The target is a halobacterial output domain-containing protein from Natronoarchaeum.

Target sequence, possibly a single domain of the protein: MDGTHSSAARATSADESPSAGPRSYDVPDGESPSRTVVTAVADALDVDPLSLPPLYDAIDPDALDAFLDSIEGSDHRLTFSYAGVSVEFDGASRLWISRA

Starting nanobody, numbered sequentially along the chain: QVQLVQSGGGLVQAGGSLRLSCAASVRISSFYSIGWYRQAPGKQRELVADIILEGMELYADSGKGRFTISRDNAKNTVYLQMNRLKPEDTAVYYCHAAFNASGDDGAWGQGTQVTVSS

This is the structural model for those sequences.
């Protein structure tokens, strides 16, 4: 079976697509999910990460990371709003970003 | 003592919708979490959906895309909107509030039967 690695969502260019469609990102090995949220949202919005509001205004980053670790291996999904977008984790290693 | 009073269950045909309500005797913003569990005959109680720390929403995959948790702080009420119901969703649904992350001192609602006929 050819790889069904749907990397196309990771290759989505914000410059050519002003669409509010969902985009997916992988959490790199060794990186905390909360840090990935900030870089992924900046990429999805095509802005400098330093221009985003602090993540802790929406969710405690340490609480997010601990909670994702606690539900690892379960069939649970976690969602929250940040910087005007919806963030959804399907497990701790992949997230989806869409307009709220 | 915190009380959680549930309403909105019943019998519905497959493909139908129900909205469950859970009214709290205190402000729901004071809970660590408030949400819904269900228990089918012969099964263990399982999470359906939960609101945590005022903003995180946790969902079990079994209701993905069909169930939505929401709240109305002015009415001290949390809701579970259940769409495209299946016979497998038949269970007693319980509202639950936790006062802290451990959940040991939580409060439970009385339970509401949801029955989905084919």
């Amino acid at each position: 079976m050819d790889g069904t690695h749907s990397s196309a969502a990771r290759a989505t260019s914000a410059d050519e697509s002003p669409s509010a469609g969902p985009r997916s990102y992988d959490v790199p090995d060794g990186e905390s999910p909360s840090r990935t949220v900030v870089t992924a949202v900046a990429d999805a919005l095509d802005v400098d990460p330093l221009s985003l509001p602090p993540l802790y205004d929406a969710i405690d980053p340490d609480a997010l990371d601990a909670f994702l670790d606690s539900i690892e291996g379960s069939d649970h999904r976690l969602t929250f709003s940040y910087a005007g977008v919806s963030v959804e984790f399907d497990g701790a290693s992949r997230l989806w970003i869409s307009r709220a | 003592q915190v009380q959680l009073v549930q309403s909105g269950g019943g019998l519905v045909q497959a493909g139908g919708s129900l909205r469950l309500s859970c009214a709290a005797s205190v402000r729901i913003s004071s809970f660590y979490s408030i949400g819904w569990y269900r228990q089918a005959p012969g099964k263990q109680r399982e999470l359906v959906a939960d609101i945590i720390l005022e903003g995180m929403e946790l969902y079990a995959d079994s209701g993905k895309g069909r169930f939505t948790i929401s709240r109305d702080n002015a009415k001290n009420t949390v809701y579970l909107q259940m769409n495209r119901l299946k016979p497998e969703d038949t269970a007693v649904y319980y509202c639950h509030a936790a006062f802290n992350a451990s959940g040991d001192d939580g409060a439970w609602g009385q339970g509401t039967q949801v029955t989905v006929s084919s």

All structures and effects on binding described here come from computation, and none has been measured.

## Candidate 1: Y32W

The mutation Y32W enlarges an aromatic side chain in the binder's CDR1, where the tyrosine only grazes the target's F67. The change is predicted to be strongly deleterious, and the starting design remains the incumbent. No reliable bound arrangement emerges for the candidate. The bulky indole may be hard to accommodate here, although the tyrosine's slight contact gives little to reason from.

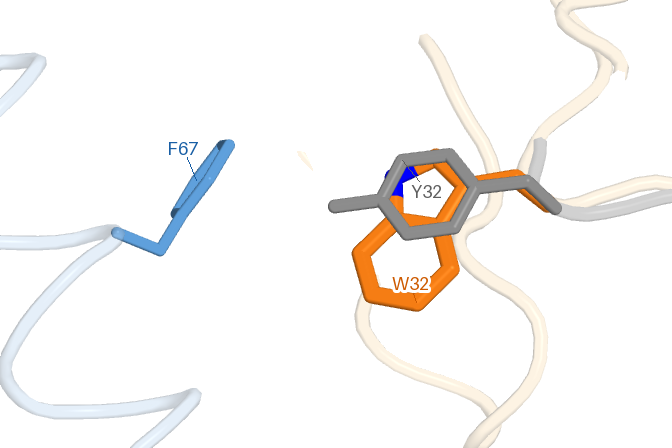
Y32W is shown beside the target's F67, with the old side chain in gray, the new one in orange and target residues in blue. The close-ups each come from a single predicted structure, whose polar contacts are dashed; the text goes by what most predictions agree on, which may be fewer bonds.

## Candidate 2: G55I

In the binder's CDR2, G55 makes marginal contact with the target's T79 and F80, and G55I gives it a branched hydrophobic side chain. This mutation is predicted to be beneficial, so the candidate becomes the incumbent. The isoleucine keeps both light contacts and also brushes the target's A58. Elsewhere, the binder's D61 no longer lies near the like-charged D90 of the target. A little added nonpolar contact and reduced repulsion could both contribute.

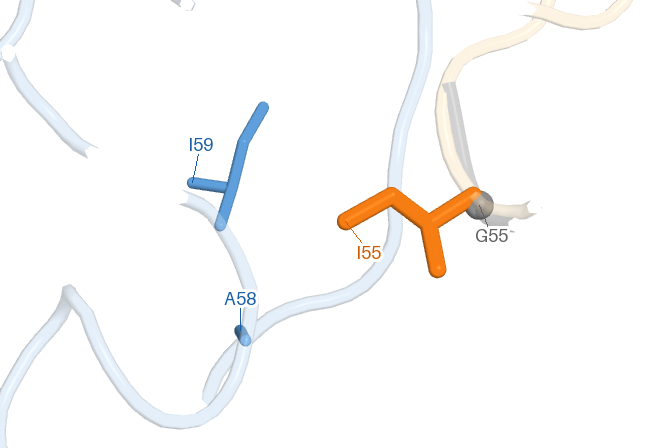
The close-up shows G55I with the target's A58 and I59.

## Candidate 3: L58I

L58I exchanges one isomer for another at a CDR2 position that rests against the target's F67, H76 and L78. Conservative as it looks, it is predicted to be highly deleterious and is discarded. The candidate cannot be placed on the target with confidence. Isoleucine branches one carbon nearer the backbone than leucine does, which suggests that this site demands a particular shape as well as hydrophobicity.

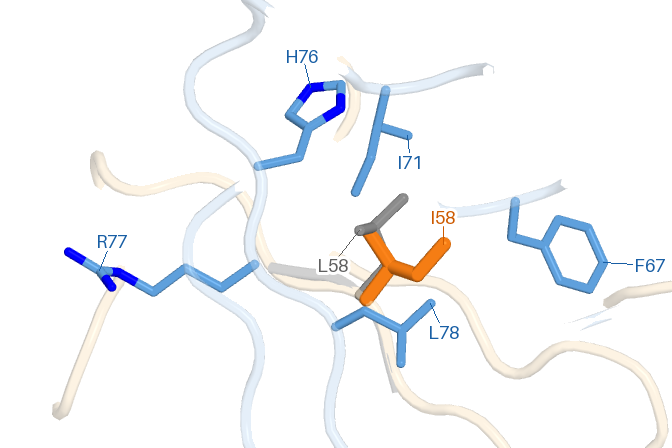
L58I appears among the target's F67, I71, H76, R77 and L78.

## Candidate 4: L53D

The binder's L53, also in CDR2, lightly touches A63 in a target helix. L53D replaces it with a short, negatively charged side chain. The effect is predicted to be neutral, and the incumbent stands. The aspartate forms no lasting contact with the target, so the leucine's touch on A63 appears dispensable. A charge may be tolerated because it can remain exposed to water.

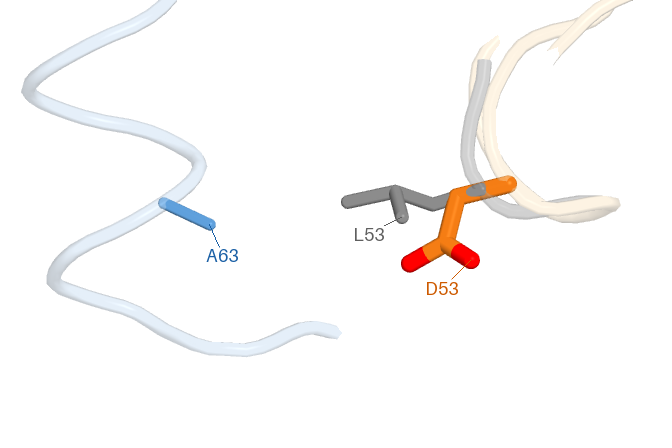
L53D is drawn with the target's A63.

## Candidate 5: Y59G

Y59 of the binder's CDR2 shares a backbone hydrogen bond with R77 in a target strand, while its side chain lies against the target's T79. Y59G removes that side chain. It is predicted to be severely deleterious and is not kept. The modelled complex becomes uncertain. Glycine can still form backbone hydrogen bonds, but its flexibility and the loss of the ring probably undermine the strand-like geometry that this pairing requires.

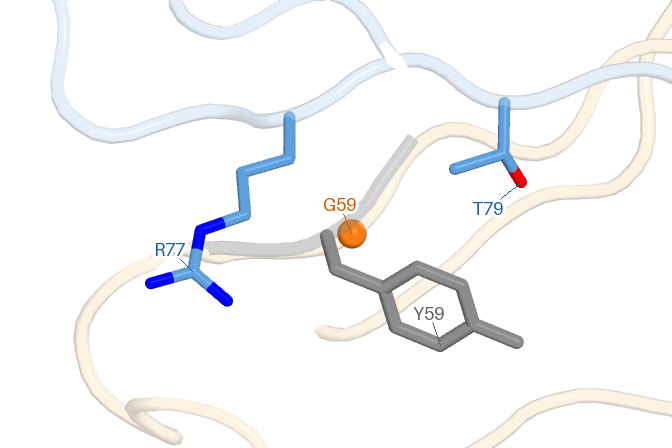
This view shows Y59G with the target's R77 and T79.

## Candidate 6: E57F

E57F substitutes an aromatic ring for an acid at a CDR2 position whose backbone is hydrogen-bonded to that of the target's T79. The mutation is predicted to be essentially neutral, and glutamate is retained. Phenylalanine makes the same backbone bond and adds no new contact. Since such different side chains perform alike, this position seems to contribute mainly through its main chain.

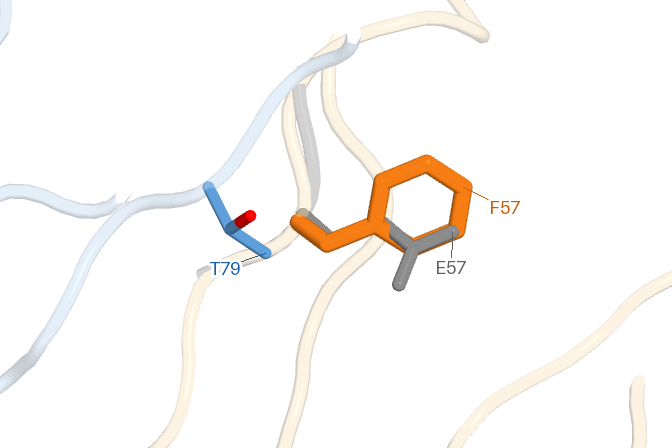
E57F is shown next to the target's T79.

## Candidate 7: Y32F

Y32F removes only the hydroxyl from the CDR1 tyrosine that skims the target's F67. The loss is predicted to be deleterious, leaving the incumbent in place. Phenylalanine holds no consistent contact with the target. The position may prefer a polar tip, but the contacts do not establish this.

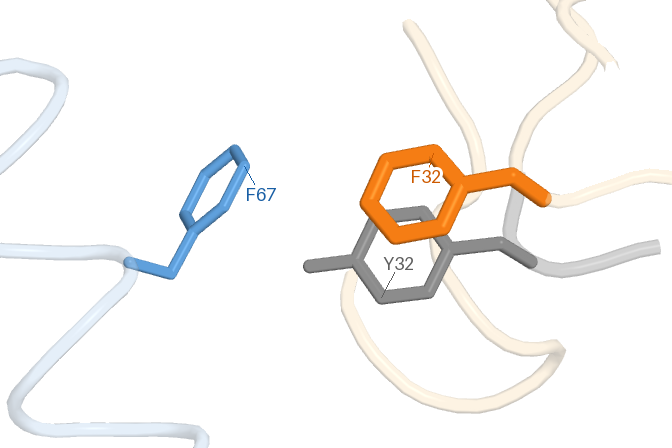
The close-up shows Y32F and the target's F67.

## Candidate 8: Y32H

With Y32H, a smaller, polar ring takes the place of the same binder tyrosine at the fringe of the target's F67. This mutation is also predicted to be deleterious and is set aside. Histidine does not stay in touch with the target. Neither aromaticity nor polarity, then, seems to guarantee a substitute for tyrosine, and the cause of the penalty remains unclear.

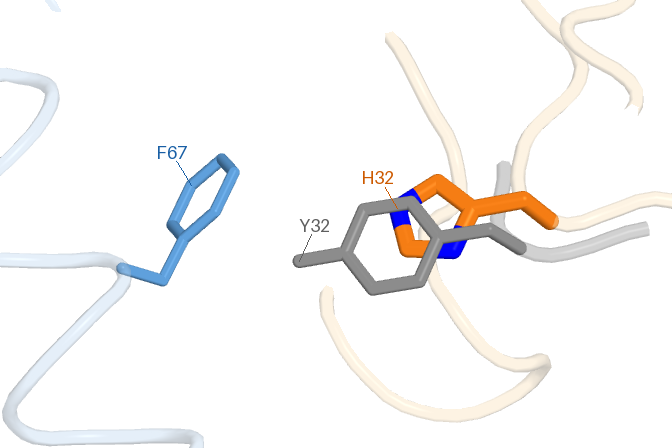
Y32H is pictured with the target's F67.

## Candidate 9: I52T

The binder's I52, in CDR2, sits against the ring of the target's F67. I52T keeps the branch at the beta carbon but shortens the side chain and introduces a hydroxyl. The mutation is predicted to be strongly deleterious, so the incumbent is unchanged. No dependable binding geometry is found. A likely reason is that the hydroxyl must give up water to lie against a nonpolar surface that offers no good hydrogen-bond partner.

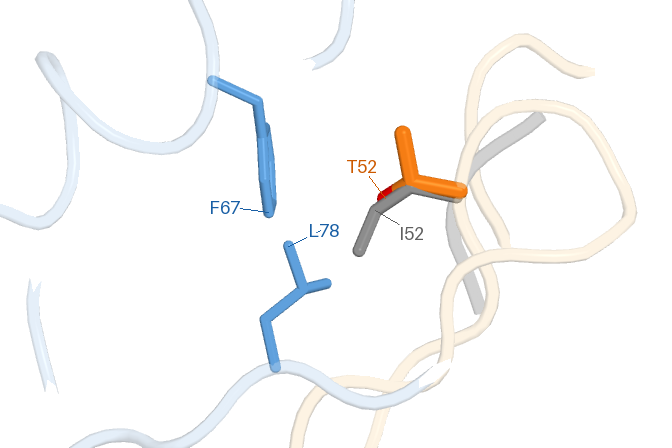
I52T is drawn alongside the target's F67 and L78.

## Candidate 10: Y59I

Y59I puts a branched aliphatic residue in place of the binder tyrosine that covers the target's T79 and pairs through its backbone with the target's R77. The result is predicted to be sharply deleterious, and the candidate is dropped. Its placement on the target is unresolved. Isoleucine generally suits strands, so strand propensity and hydrophobicity appear insufficient. Together with Y59G, this points to a need for a broad, flat side chain.

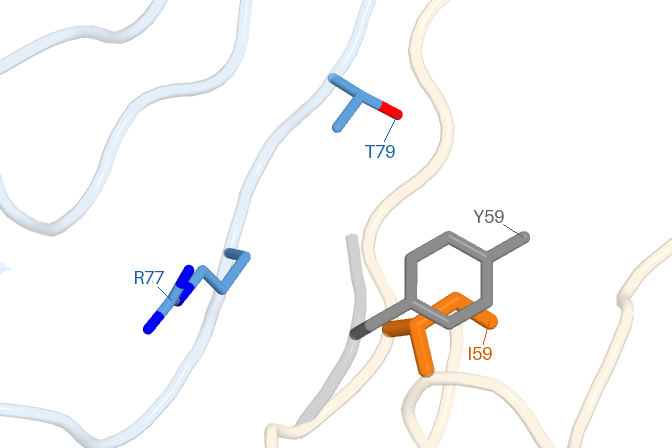
Y59I appears with the target's R77 and T79.

## Candidate 11: L58P

L58P introduces proline where the binder's leucine nestles against the target's F67, H76 and L78. It is predicted to be highly deleterious and is not carried forward. The candidate yields no trustworthy complex. Proline lacks leucine's reach and restricts the main chain between binder residues 57 and 59, both of which hydrogen-bond to the target strand. It probably disturbs packing and strand pairing together.

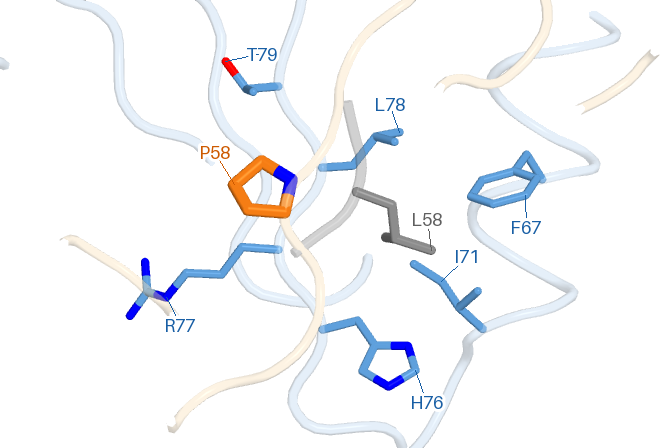
L58P, superimposed on the earlier design's pose, is shown with the target's F67, I71, H76, R77, L78 and T79.

## Candidate 12: Y32E

Y32E trades the CDR1 tyrosine, with its faint contact to the target's F67, for a flexible acid. This exchange is predicted to be neutral, and the incumbent keeps Y32. Glutamate makes no persistent target contact, just like phenylalanine and histidine, so losing the touch on F67 cannot alone explain their penalties. One possibility is that a flexible, charged chain turns harmlessly toward solvent, whereas the alternative rings settle awkwardly within the binder.

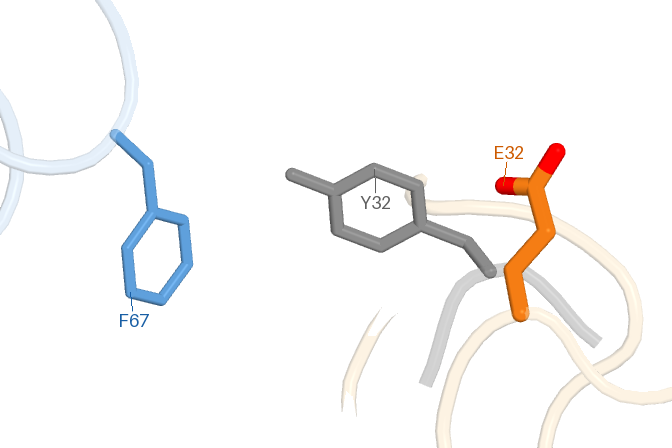
The view shows Y32E near the target's F67.

## Candidate 13: Y59W

Y59W enlarges the ring of the binder residue that lies on the target's T79 and bonds to the backbone of the target's R77. The mutation is predicted to be beneficial, and the new incumbent is G55I+Y59W. Tryptophan preserves the backbone hydrogen bond but no longer packs against T79, so its direct contacts do not account for the gain. A large aromatic group may instead steady this part of CDR2, which would also fit the results for glycine and isoleucine.

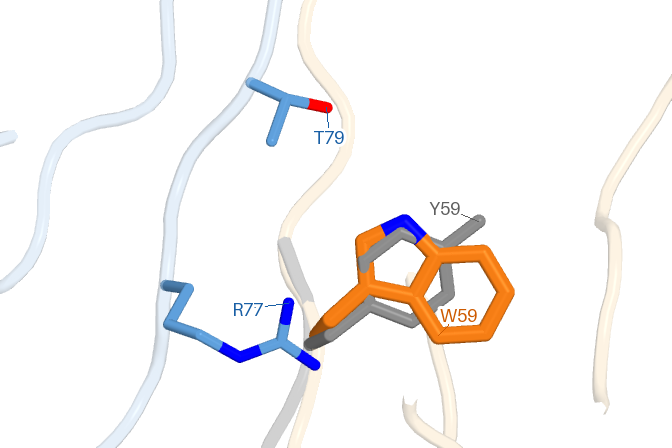
Y59W is shown with the target's R77 and T79.

## Candidate 14: L53V

L53V shortens the CDR2 leucine that brushes the target's A63, while keeping it hydrophobic. The change is predicted to be severely deleterious, and leucine stays. Valine has no stable contact with the target, but neither does the tolerated aspartate, so the contacts leave the difference unexplained. Valine branches at the beta carbon, unlike leucine and aspartate, and may therefore strain the conformation of the loop.

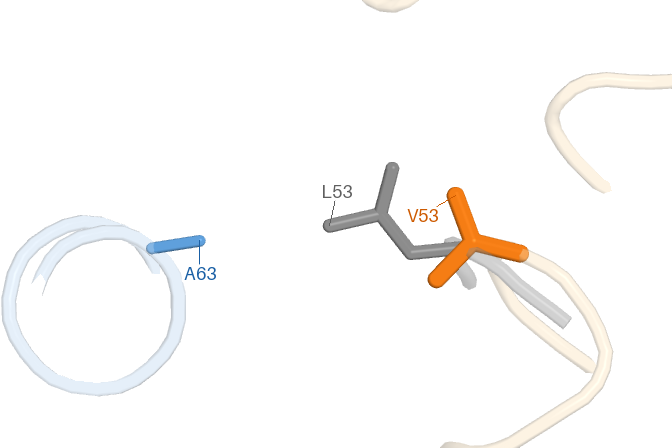
The close-up shows L53V beside the target's A63.

## Candidate 15: I52V

I52V trims a single carbon from the binder side chain that leans on the target's F67. This small change is predicted to be beneficial, making G55I+Y59W+I52V the incumbent. Valine still packs against F67, and the binder's Y32 now does so as well. The smaller residue may let CDR1 settle closer to the target's ring. Valine and threonine are nearly the same size, so the penalty for I52T most likely reflects polarity.

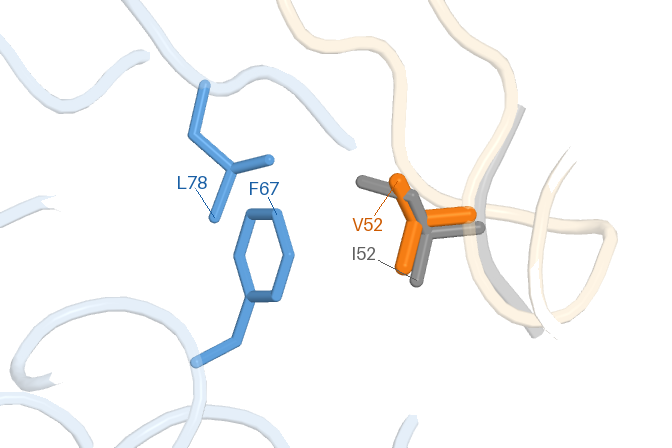
I52V is pictured with the target's F67 and L78.

## Candidate 16: W59Y

W59Y restores the original tyrosine, now in the presence of V52, at the binder position that hydrogen-bonds to the backbone of the target's R77. The reversion is predicted to be deleterious, so tryptophan is retained. The backbone bond survives, and the binder's D61 gains contact with the target's D75. However, the binder's Y32 loses its packing on the target's F67, and the binder's K64 loses a salt bridge to the target's E88. These scattered changes suggest that tryptophan helps set how the whole binder sits.

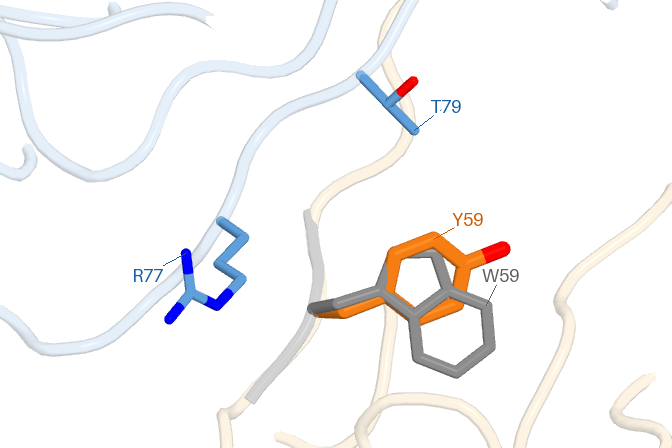
W59Y is drawn with the target's R77 and T79.

## Candidate 17: M56D

The binder's M56, in CDR2, lies against a hydrophobic cluster formed by the target's I59, F67, L78 and F80. M56D replaces this long, pliable side chain with a short acid. It is predicted to be strongly deleterious, and the incumbent holds. No convincing bound model results. Aspartate probably cannot fill the space that methionine occupies, and burying its charge among nonpolar residues would be costly.

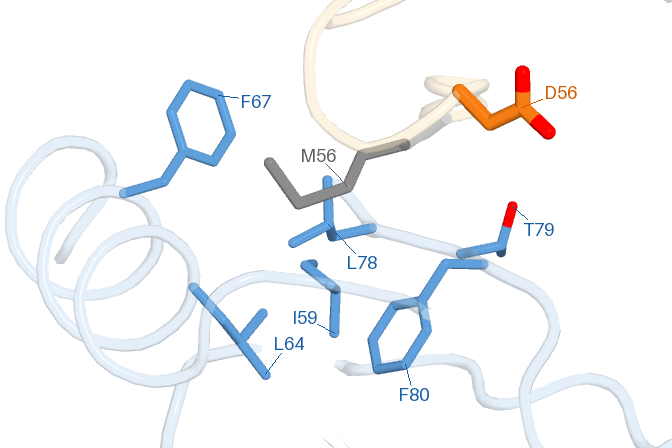
M56D, overlaid on the earlier design's pose, appears with the target's I59, L64, F67, L78, T79 and F80.

## The final design

The best design is I52V+G55I+Y59W, with all of its mutations in CDR2. It is predicted to be a large improvement on the starting nanobody, and its interface is modelled with confidence.

Final sequence: QVQLVQSGGGLVQAGGSLRLSCAASVRISSFYSIGWYRQAPGKQRELVADIVLEIMELWADSGKGRFTISRDNAKNTVYLQMNRLKPEDTAVYYCHAAFNASGDDGAWGQGTQVTVSS

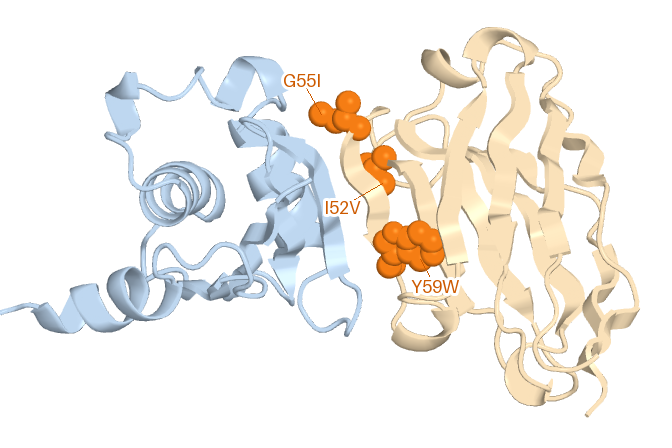
The final complex is shown with the target in pale blue, the binder in pale orange and the side chains that differ from the start as orange spheres.

## What the target wants from a binder

The predictions favor a binder that covers the hydrophobic surface around the target's F67 and pairs with the neighboring strand. The binder's M56 meets the target's I59, F67, L78 and F80, while its L58 meets the target's F67, I71, H76 and L78. Position 56 appears to need a long nonpolar side chain, and position 58 the particular shape of leucine. A small hydrophobe, valine, is preferred at binder position 52, where it shares the target's F67 with Y32. Isoleucine at binder position 55 extends the coverage, resting on the target's I59 in the final model.

Strand pairing runs from the backbones of binder residues 57 and 59 to the target's T79 and R77, respectively. Position 57 accepts either glutamate or phenylalanine, whereas position 59 favors a large aromatic residue, with tryptophan ahead of tyrosine. The binder's framework adds packing from L47 to the target's H76, and salt bridges from D61 to the target's R77 and from K64 to its E88. These residues are untested by mutation, and D61 and K64 also lie near like charges, the target's D75 and R77.

On the binder, the predictions argue against an acid at 56, a hydroxyl at 52, isoleucine or proline at 58, and glycine or isoleucine at 59. Lightly engaged positions also call for care: 32 and 53 each tolerate an acid, yet the other rings tried at 32 and valine at 53 are predicted to be deleterious.